# Nanobody variants against a DUF3244 domain-containing protein

The binder, a nanobody, covers a patch where strands meet a helix and a loop on a DUF3244 domain-containing protein from Acanthoscelides obtectus. The strands present an arginine among glutamines and hydrophobic residues, while the helix sets glutamates beside an isoleucine and a leucine. All structures and outcomes here are a structural model's predictions, plausible but not confirmed by measurement.

Target sequence: MDLNKINEIAATGHTSKPKKNLYELPLNQYQTVFSLRIVQGRFGQVPLVELQNFIVFLPGRATEVIIENLENFTPGRYAIAYTGSEASSFEDNQVHHFKLKDLHE

Starting binder sequence: QLQLVESGGGLVQAGGSLRLSCTASGFTLIMGWFRQGPGKEREFVASILVNVGKTYYADSVKGRFTISRDNAKNTLYLQMNSLKSEDTAVYYCATATEVRPGKILEENYDYWGKGTRVTVSS

This is the structural model for those sequences.
């Protein structure tokens, strides 16, 4: 048994699920969020959500708002949907959008 | 193998002040202080988000304690003013490399110091 690998996975908290990009999620289809945290990305701190079978990094522009609301998060209570993209005037990049909803409202 | 080293504990009279320090040997995103008084469960005291500088305090210390960080020295501070006998405890520095919901919960901090003792006498 490789204890070092097991301990690395345990320390990173359920990051063993494969990654999907936000834009790879089905358009306007809500999926339950089982965990939410802020991690260090290549270009700064970014939110990370855990879905049933995948983890998904959210856009860095959402980090501060998510930090402000992080203590209100309850596993399994919220769902996320990819809501599309639009062209950015900067470097022809796509800007991807998402929406969270409270499954209890 | 991130290591945390606390210092600054000691004996102080009620109403007095004390400053605790904690130096981290590696990368951190959230740092905090917990304490365990005699015969009590370990409890949250204060935390700070390293990059954004946002701070959180337990109600029992709000207004009396100040958490801060020196980014250049990778050092966390806890300034404790207006000390009371109920502040007597072993104070632990704690940190994590991810920010999770439940910043007051011990299980959300991955690395811990050995603690430094604070005794407040009347």

Numbering runs sequentially along each chain, with no antibody scheme. Every change is in the binder, and each mutant is built on and compared with the best design so far, initially the starting one.

## Contacts with the helix and strands

Pro101Leu lowers predicted affinity sharply. Binder Pro101 rests against target Leu70 and Phe73, and with leucine there the nanobody has no reliable placement. Proline's compact ring may both fit this hydrophobic spot and hold the loop in shape.

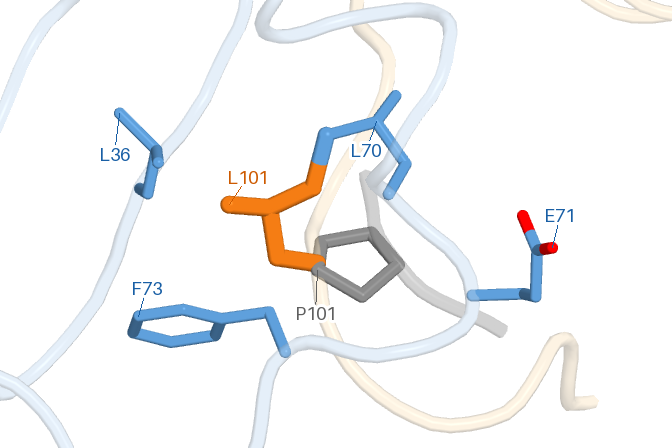
Pro101Leu near target Leu70 and Phe73, with the old side chain gray, the new one orange and target residues blue. In every panel, a dashed line is a polar contact in that particular model; the text counts only contacts that most of the models share.

Leu29Ile/Gly102Tyr leaves predicted affinity about level and is not kept. Ile29 retains target Gln45 and trades Val39 for Ile38. Tyr102 preserves the backbone hydrogen bond to target Glu71 and adds a bond to the Phe73 backbone, without net benefit for the pair.

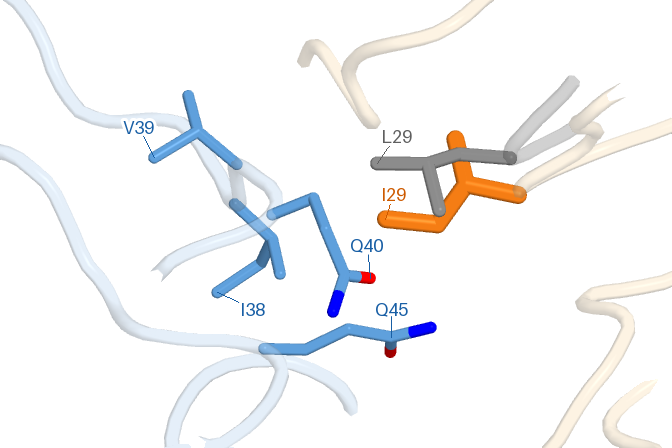
Leu29Ile beside target Ile38, Val39 and Gln45.

With Leu29Val/Glu98Gln, the modelled interaction gets much weaker. Binder Leu29 normally touches target Val39 and Gln45, while Glu98 forms a salt bridge with target Arg37. The mutant's position is uncertain, and either the shorter side chain or the lost charge could be responsible.

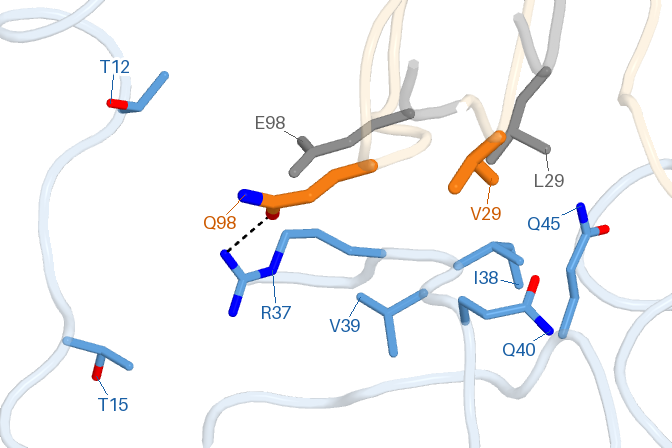
Leu29Val/Glu98Gln near target Arg37, Val39 and Gln45.

Leu49His makes no clear difference to predicted affinity, so leucine stays. Histidine lies against target Ile67 as leucine does, and binder Val52 joins that contact. A ring seems an adequate substitute here.

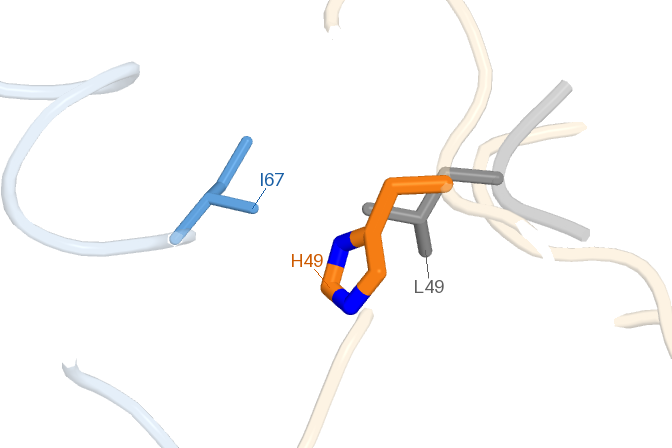
Leu49His next to target Ile67.

Predicted affinity falls steeply with Tyr56Phe/Arg100Val. Binder Tyr56 only grazes target Ile67, and Arg100 sits near the like charge of target Arg37. Removing that repulsion might seem helpful, yet no dependable complex emerges, and the contacts do not explain why.

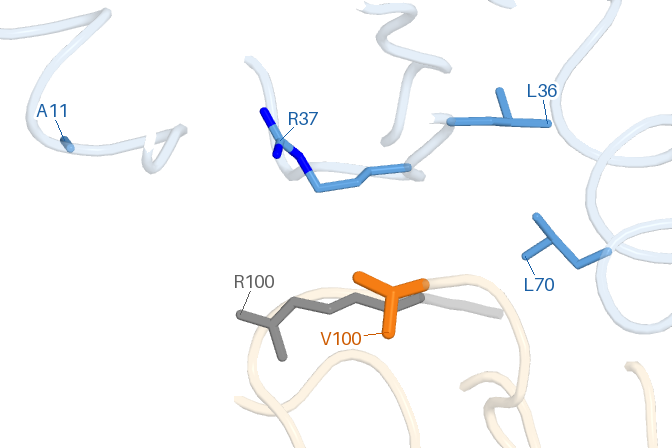
Arg100Val near target Arg37 and Leu70.

Phe27Asn/Arg100Lys holds the modelled interaction roughly steady and is set aside. Asn27 gives up phenylalanine's contact with target Gln40, while Lys100, still positive, leans on target Arg37. Either both changes are tolerated or their effects cancel.

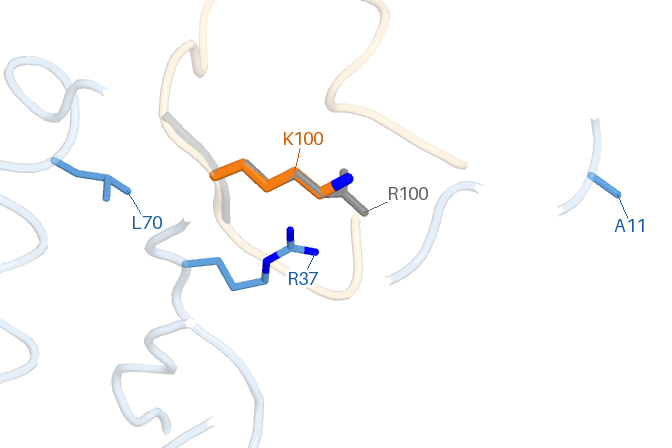
Arg100Lys beside target Ala11, Arg37 and Leu70.

Leu49Lys brings a large drop in predicted affinity. Leucine's contact with target Ile67 gives way to an unsettled binding mode. Since histidine is tolerated, the likely problem is a flexible, fully charged side chain against a hydrophobic partner.

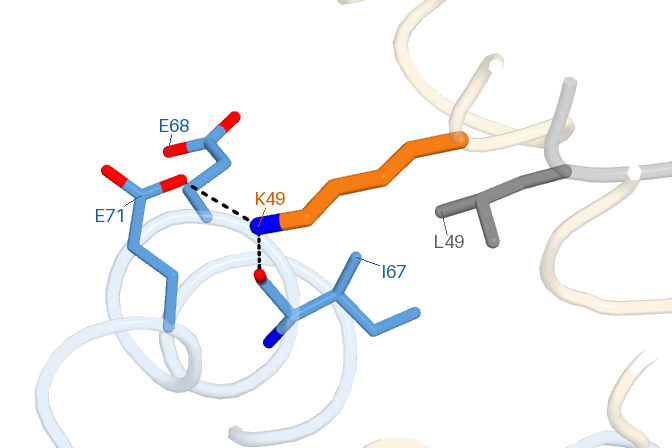
Leu49Lys near target Ile67, Glu68 and Glu71.

The modelled interaction is far weaker for Phe27Tyr/Glu98Thr. Beforehand, Phe27 meets target Gln40 and Glu98 meets target Arg37 and Val39, but afterwards the binder cannot be placed reliably. Losing the salt bridge is a plausible cause, though the added hydroxyl at 27 may also matter.

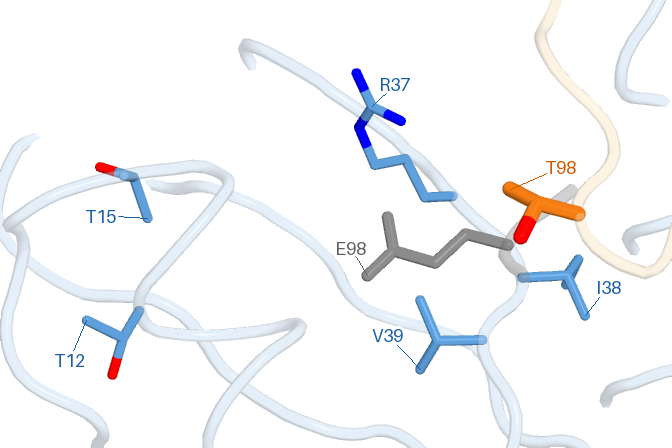
Glu98Thr beside target Arg37, Ile38 and Val39.

Asn51Lys lowers predicted affinity. Asparagine sits against target Gln45, whereas the lysine mutant has no well-defined arrangement. A short, neutral amide may suit the glutamine better than a long cation.

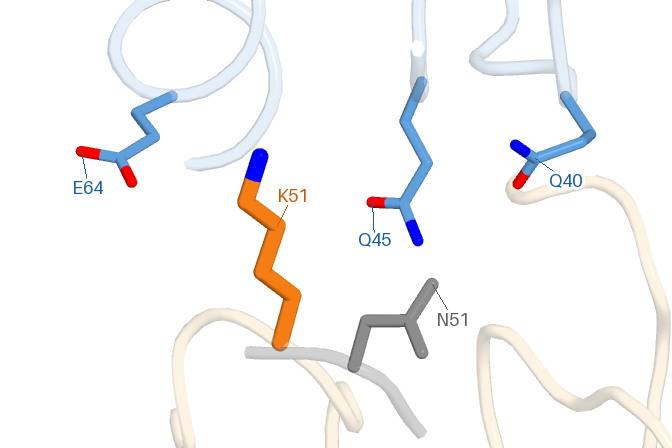
Asn51Lys near target Gln40, Gln45 and Glu64.

## The CDR3 loop and its neighbours

Pro101Met/Gly102His greatly weakens the modelled interaction. In this third binding loop, Pro101 touches target Leu70 and Phe73, and the Gly102 backbone bonds to target Glu71. The mutant's contacts are uncertain. Proline's removal is the likelier cause, given the result with leucine, but it is not isolated here.

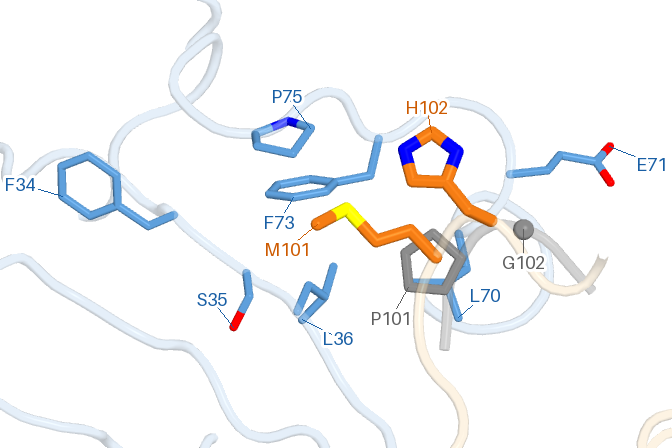
Pro101Met/Gly102His beside target Leu70, Glu71 and Phe73.

For Leu29Asn/Arg100Tyr, predicted affinity falls a long way. A polar amide replaces the leucine against target Val39 and Gln45, and a ring replaces the charge near target Arg37. With no trustworthy complex, their shares of the loss are unclear.

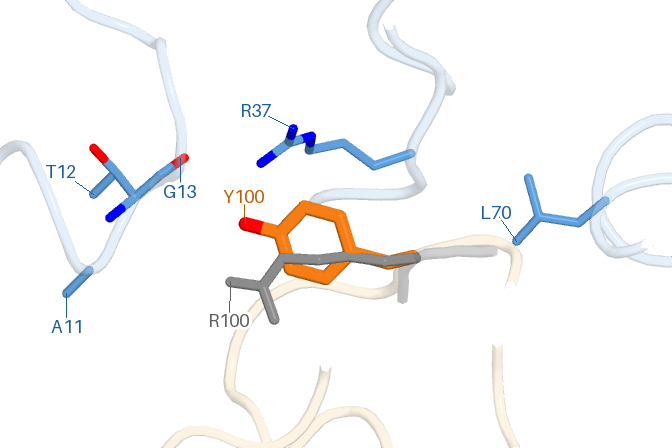
Arg100Tyr near target Arg37 and Leu70, with the mutant laid onto the earlier design's pose.

Glu98Val/Gly102Arg raises predicted affinity and becomes the best design so far. Val98 loses the salt bridge but rests on target Arg37 and Val39. Arg102 keeps its backbone bond to target Glu71 and adds hydrogen bonds to the backbones of Glu71 and Phe73. These may outweigh the lost charge pair, although neither change is tested alone.

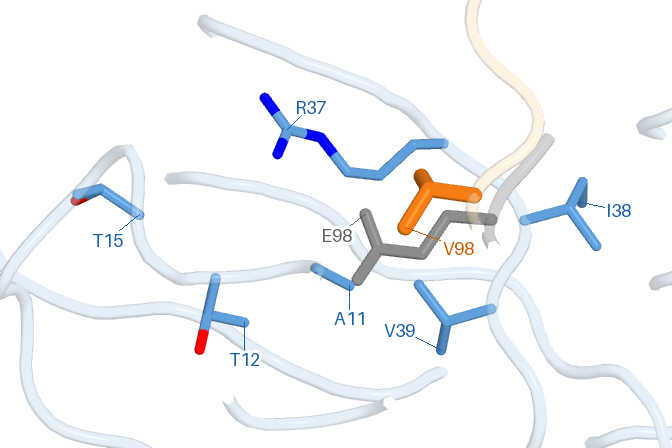
Glu98Val beside target Arg37, Ile38 and Val39.

Adding Thr97Glu/Arg100Phe makes the modelled interaction much weaker. Binder Thr97 has no lasting target contact, Arg100 lies near target Arg37, and the mutant finds no convincing position. The contacts offer little explanation, though either change could disturb the loop's shape.

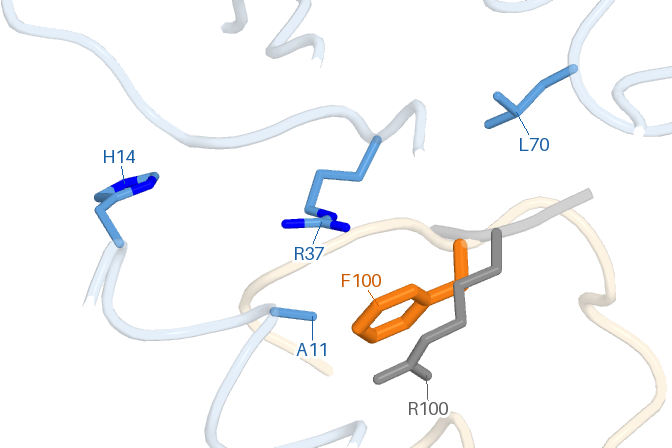
Arg100Phe near target His14, Arg37 and Leu70.

Predicted affinity drops heavily with Leu29His/Leu49Arg. Leu29 covers target Val39, Gln40 and Gln45, and Leu49 covers target Ile67, while their replacements leave the complex ill defined. Arginine at 49 echoes the trouble with lysine, but His29 may contribute.

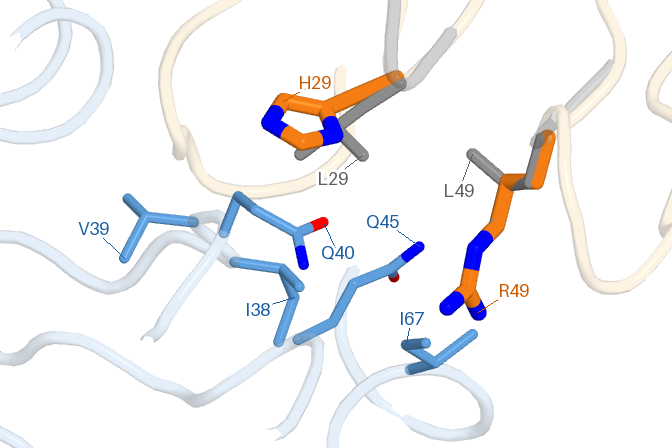
Leu29His/Leu49Arg near target Val39, Gln45 and Ile67, with the mutant laid onto the earlier design's pose.

Arg100Tyr, now on its own, weakens the modelled interaction. Tyrosine removes the like-charge pairing and lies against target Arg37. However, target Glu71 loses its bond to the binder's Arg102 backbone, along with its packing and salt bridge to Lys103. The ring seems to gain a local contact by displacing the loop farther along.

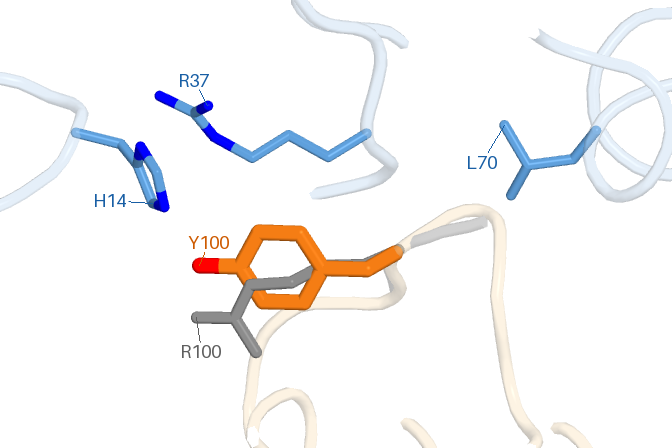
Arg100Tyr beside target His14, Arg37 and Leu70.

## Around target Glu71 and Ile38

With Lys103Ile, predicted affinity rises, and the change is carried forward. Lysine makes a salt bridge, side-chain packing and a backbone hydrogen bond with target Glu71, and isoleucine keeps only the backbone bond in this mutant. The contacts do not account for the gain, though a branched, less flexible residue may steady the loop.

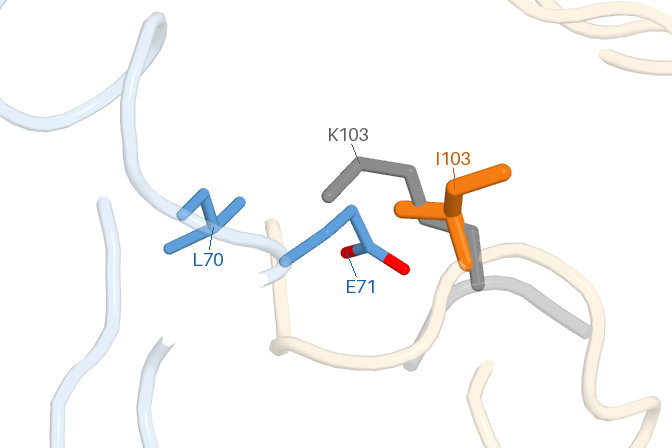
Lys103Ile next to target Leu70 and Glu71.

The modelled interaction gets stronger with Val98Glu/Ile104Gly, and both changes are kept. Restoring Glu98 recovers the salt bridge to target Arg37 while preserving packing against Arg37 and Val39. Binder position 104 makes no consistent target contact before or after. The charge pair is an attractive explanation, but glycine could also help the loop settle.

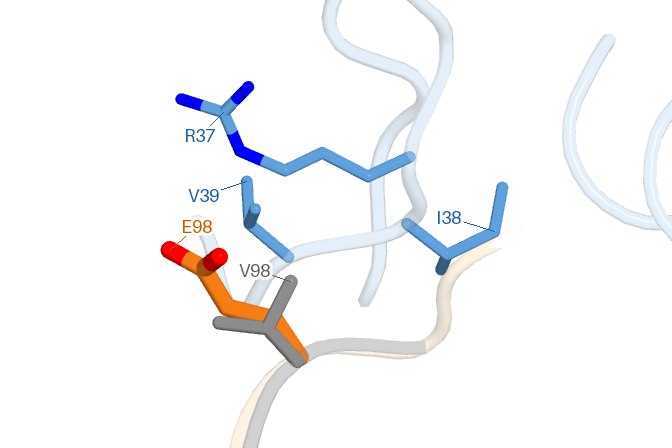
Val98Glu beside target Arg37, Ile38 and Val39.

Val52Pro/Arg102Thr cuts predicted affinity severely. Pro52 touches target Ile67 as valine does, but Thr102 loses arginine's bonds to target Glu71 and Phe73. Binder Ile103 also loses its bond to Glu71, and a new backbone bond from binder Asn51 to target Gln45 does not compensate. Release of this loop segment probably matters, although proline may share the blame.

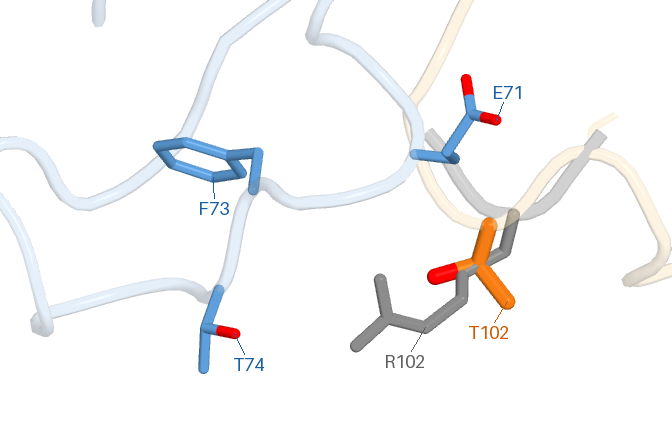
Arg102Thr near target Glu71, Phe73 and Thr74.

Val99Phe leaves the modelled interaction far weaker. Phenylalanine retains valine's packing and backbone-to-backbone hydrogen bond with target Ile38, and also reaches Ile67 and Leu70. Extra contact does not explain a loss, but the ring may crowd the space between strand and helix.

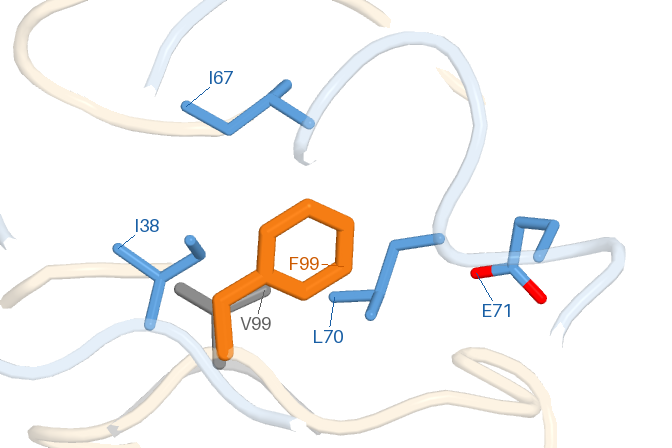
Val99Phe among target Ile38, Ile67 and Leu70.

## The whole interface

The best design overall carries Gly102Arg/Lys103Ile/Ile104Gly, with position 98 back at its starting glutamate. Its predicted affinity is far higher than that of the start, and its interface is modelled with confidence.

Final binder sequence: QLQLVESGGGLVQAGGSLRLSCTASGFTLIMGWFRQGPGKEREFVASILVNVGKTYYADSVKGRFTISRDNAKNTLYLQMNSLKSEDTAVYYCATATEVRPRIGLEENYDYWGKGTRVTVSS

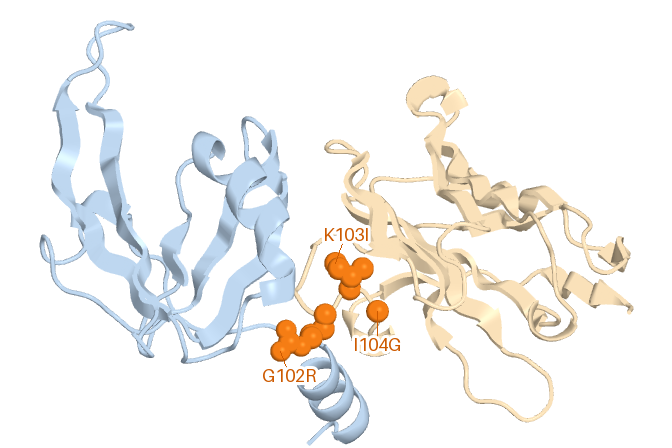
The final complex, with the target pale blue, the binder pale orange and side chains that differ from the start as orange spheres.

The predictions favor a binder whose residues 98 to 103 span the target's strands and helix. On the strand side, Glu98 pairs with target Arg37, although valine is workable alongside Arg102, and a compact Val99 bonds to the backbone of target Ile38. Position 100 does best with arginine or lysine, despite the nearby positive charge. Toward the helix, the preferred residues are Pro101 against target Leu70 and Phe73, Arg102 bonding to target Glu71 and Phe73, and isoleucine over lysine at 103.

Around this core, the predictions favor leucine or isoleucine at binder position 29 and asparagine at 51, both facing target Gln45, and leucine or histidine at 49 against target Ile67. In the final model, binder Val52 also touches Ile67, and binder Lys54 forms a salt bridge with target Glu68. The predictions argue against long cations at 49 or 51, aromatic rings at 99 or 100, replacing Pro101, and changes that pull the loop's backbone away from target Glu71.